Changing a nanobody against a MoaD family protein

The target was a MoaD family protein from Caldisericota, possibly just one domain of it: MAHVKIKMYATIREKFKEGEVEIDAETVIDAIKKMVEKYPILRDEVLNENGSLKNDYIYLLNGRNVEFLEKGNTPLKDGDKISIFPPVAGG

The starting binder was a nanobody, numbered here sequentially along its chain: QVQLQESGGGLVQAGGSLRLSCAASGSSYRIYIMGWYRQAPGKQRELLASIDYFGDTDYADSVKDRFTISRDNAKNTVYLQINSLKPEDTAVYYCNSFAIRSKTDHGYYWGQGTQVTVSS

Folding the sequences together gives this model.
């Protein structure tokens, strides 16, 4: 288990003004799922309905896109920071 | 791509202040986060402050009492007010931004830096 911070941007923060949470988790997807369990309003904002990462979203681990790592299975370390960005409109 | 242009650096006496500015431009990009870093000779570049487009700020402990970051979203411009300057604040100050055009075209963009020199 790692103690990590999740920061959320753009339209996610319109629904969740706090914009960040601290979570203990083992992997990127584990952290996001635990955050959604704690704050159910976030479920459709940060995950697909089936609980997977959204393909059109950008999920960063310490500034590096998890698509270039192990995606949702990317392991976490204490002090890691996850950032979640929804797609850019019009794009 | 995003272009960043810093200004406001220069020579200042210890105890003085400067206001740094950084304007970001880049059609089709959305600028989510802007920040200020500095790098003194022989040292690693360090984050000083960041601000997102909602105005939420984060500061390094070493500077939170003396530095203030602010942002004008309409101009995509970030400012750093640096007060009570000390000789150890001498460094090149860099603006950076995290910007997104698409899922496959996003990242961190850096300015060229502006020199701040604090004399005693």

Nothing was measured in a lab, so every structure and every effect on binding is a computed prediction.

Trial 1. We began with p.Asp52Leu, which replaced an acid in the binder's CDR2 with a hydrophobic side chain. The starting design had no reliable placement on the target, so Asp52 had no known partners. Predicted binding went down, and the starting design remained the working design. The variant could not be placed reliably either, leaving no contacts to explain the loss.

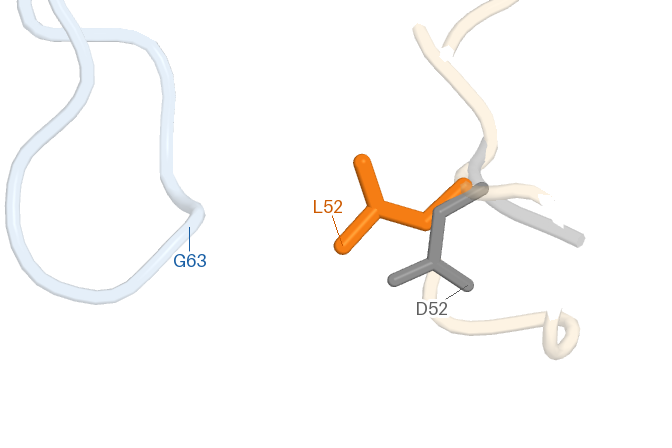
p.Asp52Leu near target Gly63, with the old binder laid onto the new pose, the old side chain gray, the new one orange and target residues blue. Only one of the repeated predictions is pictured each time, with dashes for its possible hydrogen bonds; some don't hold up in repeat predictions, and the text doesn't count them.

Trial 2. Next came p.Lys103Arg in CDR3, one positive side chain for another, again with no contacts to go on. As a variant of the working design, it was predicted to bind about equally well, and we kept lysine. The pose stayed uncertain.

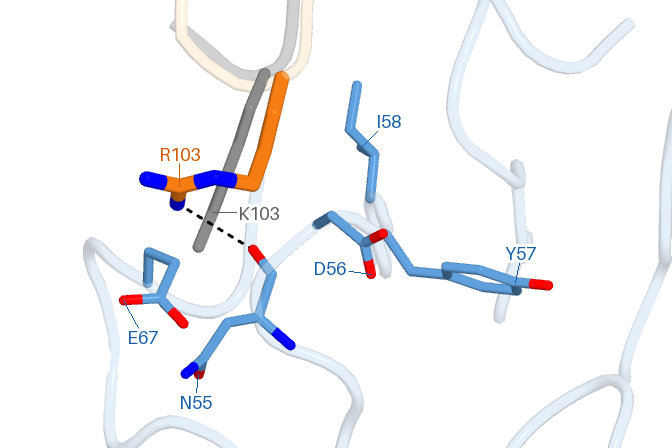
p.Lys103Arg with target Asn55, Asp56, Tyr57, Ile58 and Glu67.

Trial 3. Back in CDR2, p.Asp56Asn removed a negative charge from a residue whose partners were also unknown. It was worth a look because it impaired predicted binding, and it was dropped. The shape had hardly changed, so the charge may have mattered, though no dependable pose showed how.

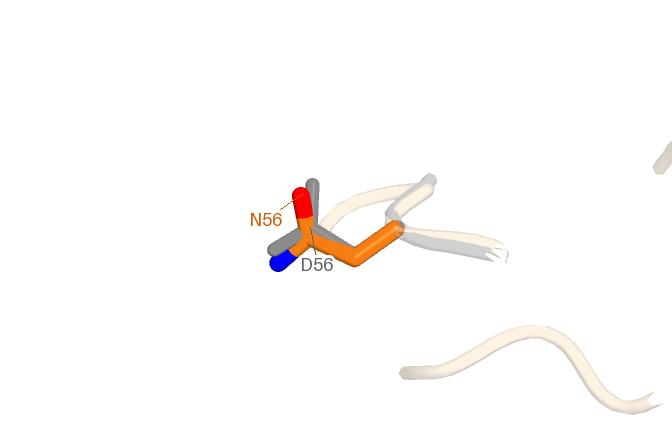
p.Asp56Asn, with the old binder laid onto the new pose and no target residue close enough to draw.

Trial 4. With p.His106Val, a polar CDR3 ring with no established contacts became a small, branched hydrocarbon. Computed binding fell, so histidine stayed. The binder still had no settled position from which to read a cause.

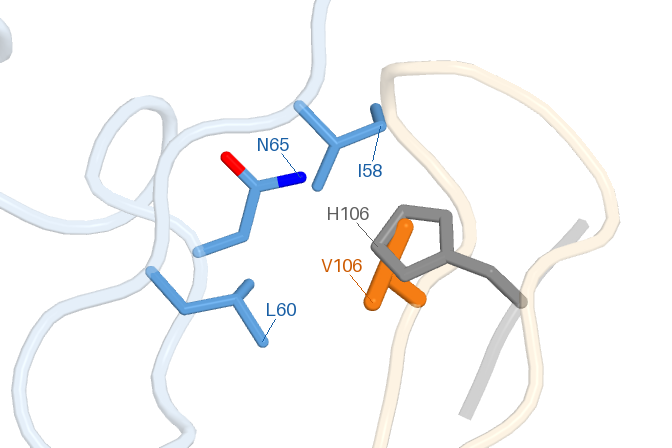
p.His106Val with target Ile58, Leu60 and Asn65.

Trial 5. Two residues along, p.Tyr108His put a smaller ring in place of a tyrosine whose partners we could not yet assign. This variant was modelled as about as effective a binder as the working design, and was not adopted. Its placement remained unclear.

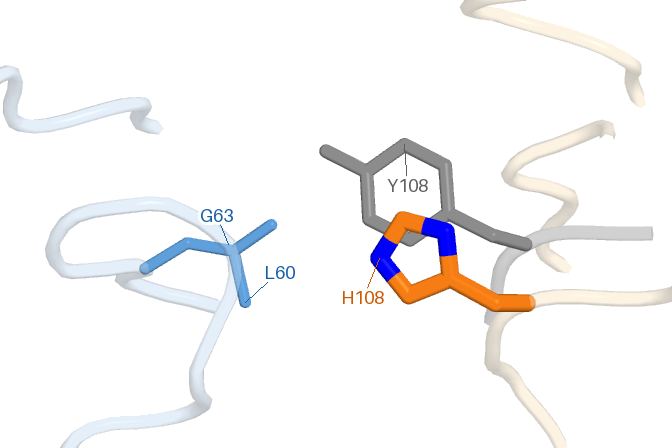
p.Tyr108His with target Leu60 and Gly63.

Trial 6. The change p.Ser102Asp added a negative charge to CDR3, at another position without known contacts. It did little to move predicted binding, and serine stayed. With the pose unresolved, we could not say whether this position faced the target.

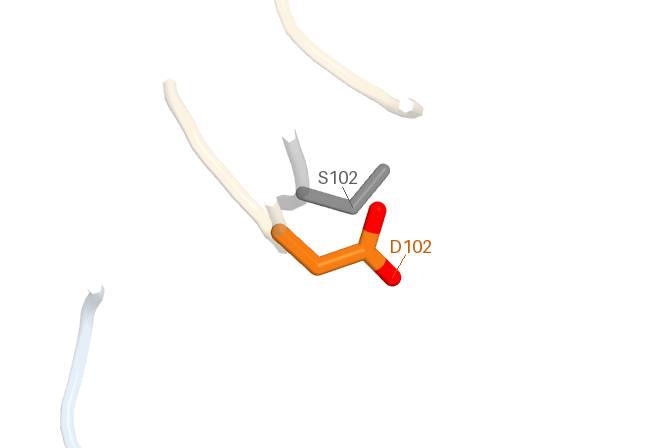
p.Ser102Asp, with no target residue close enough to draw.

Trial 7. Then p.Phe54Tyr added a hydroxyl to a CDR2 ring that had no assignable partners. Predicted binding went up, and this became the working design. Now we had a credible pose: Tyr54 lay against target Tyr9 and Arg13 and hydrogen-bonded to the backbone of target Ala10. Phenylalanine's side chain cannot make that bond, so the hydroxyl probably helped fix the binder in place.

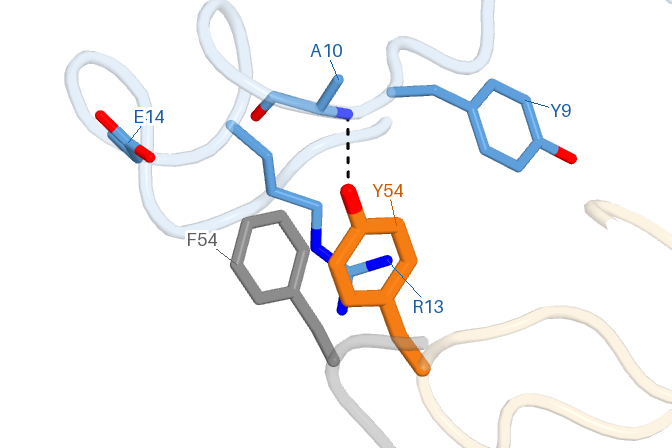
p.Phe54Tyr with target Tyr9, Ala10, Arg13 and Glu14.

Trial 8. At the same position, p.Tyr54Trp enlarged the ring that touched target Tyr9, Ala10 and Arg13. The variant was a weaker binder in the prediction, so we kept tyrosine. The pose became uncertain again. Tryptophan can donate a hydrogen bond, but its bulk and geometry may not have suited this spot.

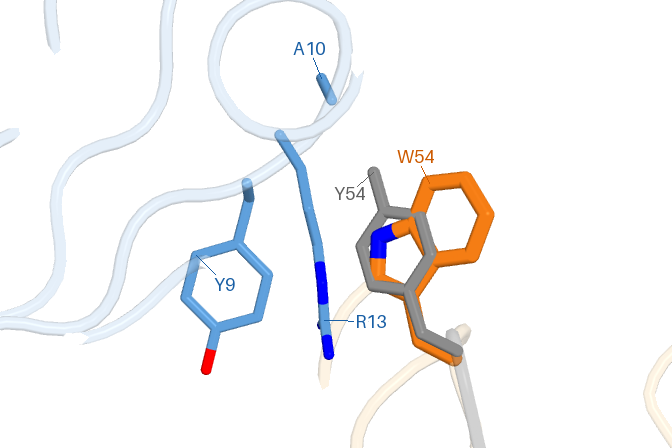
p.Tyr54Trp with target Tyr9, Ala10 and Arg13.

Trial 9. In CDR3, p.Phe98Asp put an acid in place of a ring resting on target Leu60 and Phe85. It impaired computed binding and was discarded. No reliable pose survived, plausibly because a short, charged side chain could not cover those hydrophobic strand residues and would be costly to bury there.

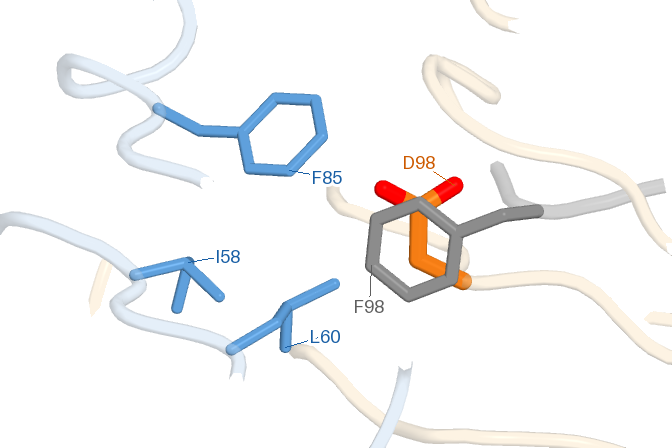
p.Phe98Asp with target Ile58, Leu60 and Phe85.

Trial 10. We came to p.Tyr108Trp in CDR3, where tyrosine lay against target Gly63 and hydrogen-bonded to its backbone. Predicted binding rose, and tryptophan joined the working design. It made the same kinds of contact, so these alone did not explain the gain. Glycine leaves the backbone exposed, and a broader ring may have covered it better, although the smaller histidine had made little difference before the pose settled.

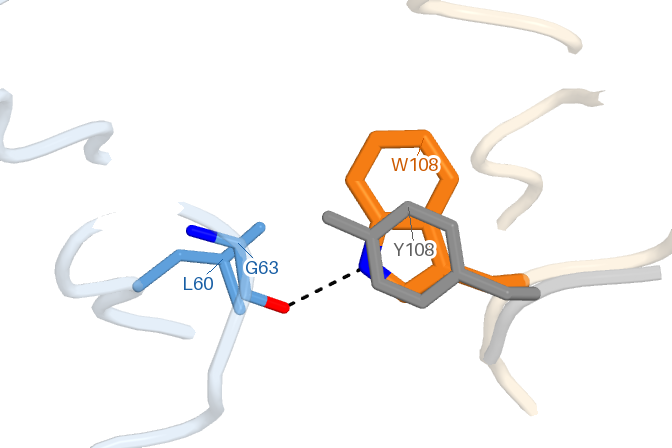
p.Tyr108Trp with target Leu60 and Gly63.

Trial 11. The change p.Tyr53Ile replaced a CDR2 residue that had no consistent contact with the target. The variant was predicted to be a stronger binder and became the working design. Ile53 only grazed target Tyr9, but the binder's neighbouring Asp52 gained a hydrogen bond to that tyrosine. The benefit may therefore have been indirect, with isoleucine helping the loop position its other side chains.

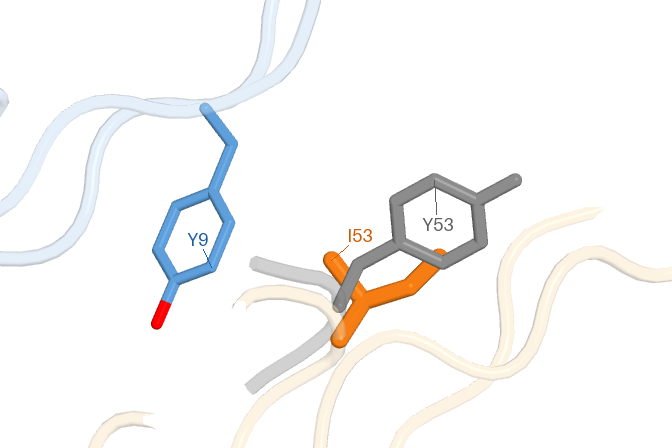
p.Tyr53Ile with target Tyr9.

Trial 12. With p.Tyr54Leu, an aliphatic side chain replaced the tyrosine that packed against target Tyr9 and Arg13 and bonded to Ala10. This one was instructive because it weakened predicted binding, and we set it aside. Leucine kept the packing but lost the hydrogen bond, and the binder's Asp56 lost its salt bridge to target Arg13. Tyrosine seemed to support a polar network that packing alone could not.

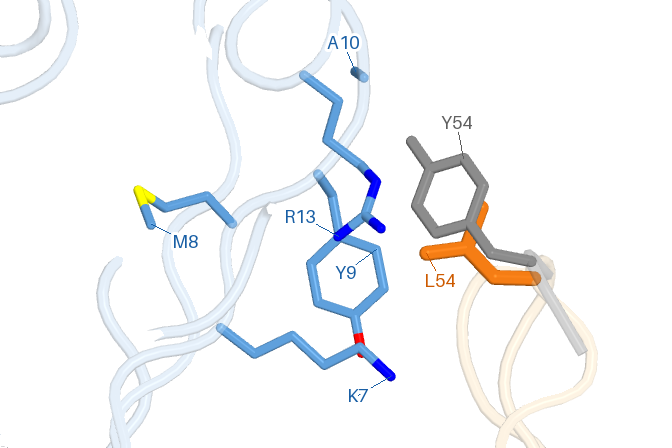
p.Tyr54Leu with target Lys7, Met8, Tyr9, Ala10 and Arg13.

Trial 13. Next, p.Trp108Ser removed the CDR3 ring that covered target Gly63 and bonded to its backbone. Modelled binding went down, so tryptophan stayed. Serine scarcely reached Gly63, and the binder's Lys103 lost a hydrogen bond to the backbone of target Asn55. New packing of binder Ile33 on target Tyr9, and binder Phe98 on target Ile58, did not compensate. Serine was probably too small for the job.

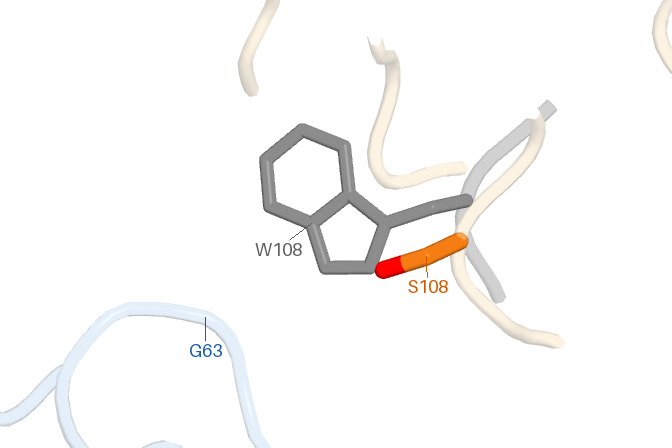
p.Trp108Ser with target Gly63.

Trial 14. We returned to CDR2 for p.Asp52Val. By now Asp52 formed a salt bridge with target Lys7, and both touched and hydrogen-bonded to target Tyr9. The variant was predicted to be a far weaker binder and was rejected. It had no dependable pose. Valine could supply neither polar interaction, which might also account for leucine's earlier result.

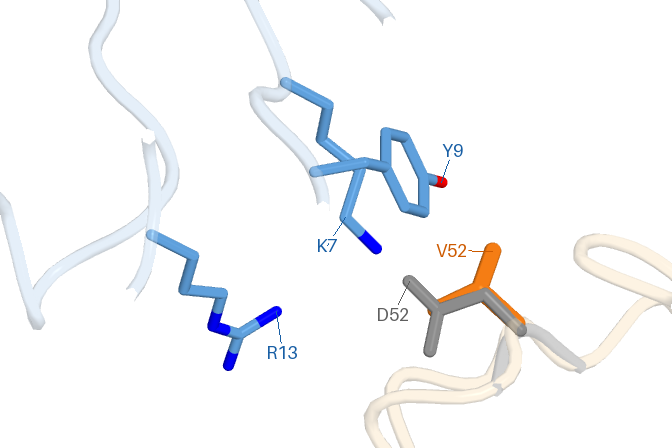
p.Asp52Val with target Lys7, Tyr9 and Arg13, the variant laid onto the earlier design's pose.

Trial 15. The change p.Lys103Leu replaced a CDR3 lysine that touched target Asn55 and Asp56 and hydrogen-bonded to the Asn55 backbone. It hardly moved predicted binding, and the working design stood. Leucine kept only the contact with target Asp56. Since arginine had also been neutral, neither the charge nor that bond appeared essential.

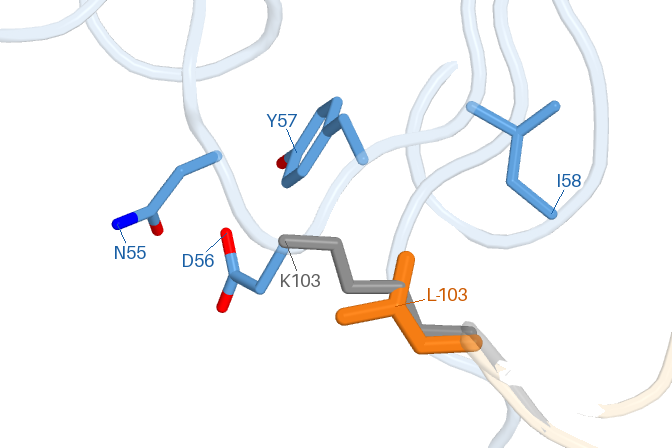
p.Lys103Leu with target Asn55, Asp56, Tyr57 and Ile58.

Trial 16. With p.Tyr54Met, a flexible chain took over from the CDR2 ring contacting target Tyr9, Ala10 and Arg13. Computed binding dropped, and tyrosine stayed. Methionine touched only Arg13, and although the binder's Ile53 now packed against target Tyr9, the salt bridge from binder Asp56 to Arg13 disappeared again. The position apparently needed both tyrosine's shape and its hydroxyl.

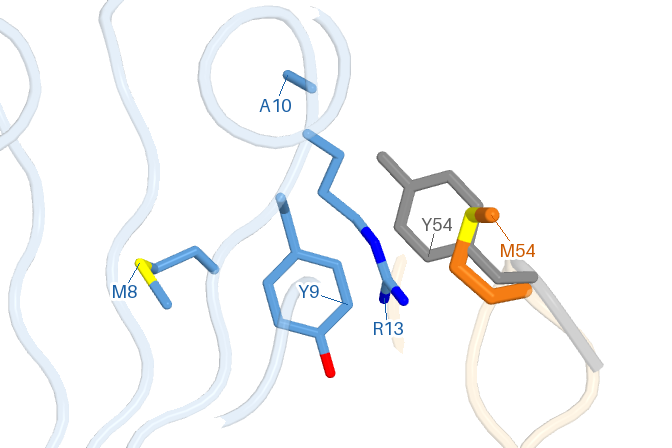
p.Tyr54Met with target Met8, Tyr9, Ala10 and Arg13.

Trial 17. In CDR3, p.His106Glu replaced a histidine that rested on target Ile58 and hydrogen-bonded to target Asn65. The variant was modelled as a much weaker binder and was not kept. Glutamate preserved both contacts, so they did not explain the drop. A negative charge beside hydrophobic Ile58 may have been costly, and because uncharged valine had also done worse, the ring itself may have mattered.

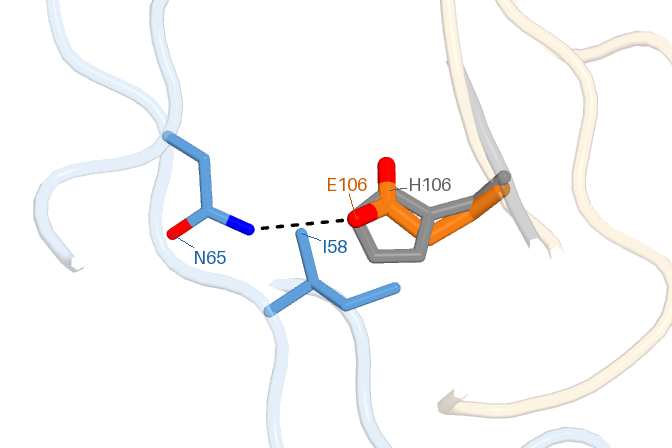
p.His106Glu with target Ile58 and Asn65.

Trial 18. Over in CDR1, p.Tyr32Leu replaced a ring that touched both Tyr9 and Phe85 on the target. It deserved attention because it sharply impaired predicted binding, and we retained tyrosine. Leucine reached Phe85 but lost Tyr9, suggesting that it took a longer, flatter side chain to span the two aromatic residues.

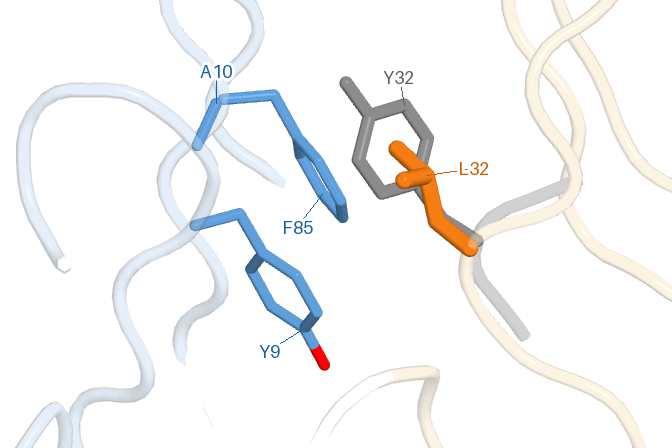
p.Tyr32Leu with target Tyr9, Ala10 and Phe85.

Trial 19. The change p.Asp52Glu lengthened the CDR2 acid that paired with target Lys7 and bonded to target Tyr9. Predicted binding went down, so aspartate stayed. Glutamate kept the salt bridge, the hydrogen bond and the packing, leaving no lost contact to blame. Its extra length and flexibility may have made the same interactions less favorable.

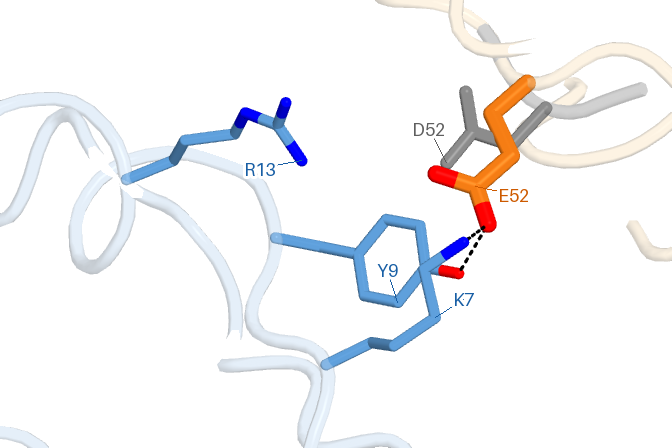
p.Asp52Glu with target Lys7, Tyr9 and Arg13.

The best design overall carried p.Tyr53Ile, p.Phe54Tyr and p.Tyr108Trp. It was predicted to bind far better than the start, although its modelled interface was only moderately certain.

Its sequence was: QVQLQESGGGLVQAGGSLRLSCAASGSSYRIYIMGWYRQAPGKQRELLASIDIYGDTDYADSVKDRFTISRDNAKNTVYLQINSLKPEDTAVYYCNSFAIRSKTDHGWYWGQGTQVTVSS

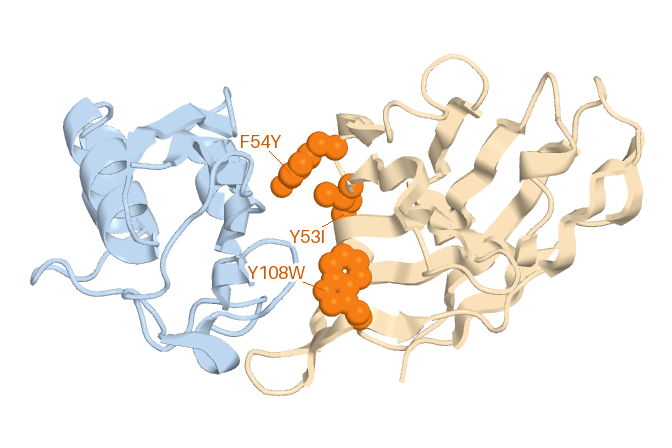
The final complex, with the target pale blue, the binder pale orange and the side chains that differ from the start as orange spheres.

So what did this target want from a binder? Around target Lys7, Tyr9, Ala10 and Arg13, the predictions favored a precisely fitted CDR2: a short acid at 52, isoleucine over tyrosine at 53, and tyrosine at 54 to reach the backbone. They also favored keeping the binder's Asp56, which formed salt bridges with target Lys7 and Arg13. Binder Asp58 paired with target Lys81, but was never varied.

On the hydrophobic patch of target Ile58, Leu60 and Phe85, the predictions favored rings, with binder Tyr32 linking Phe85 to Tyr9, Phe98 covering Leu60 and Phe85, and His106 resting on Ile58 while bonding to Asn65. The untested binder Ile100 added packing against target Ile58, Phe85 and Val88. Over target Gly63, tryptophan did best at binder position 108, while position 103 tolerated both charged and hydrophobic side chains.

The changes to avoid, by these predictions, were hydrophobic residues or a longer acid at binder position 52, loss of the charge at 56, acids at 98 or 106, and small or aliphatic replacements for the rings at 32, 54, 106 and 108. At 54, even the other rings tried fell short of tyrosine.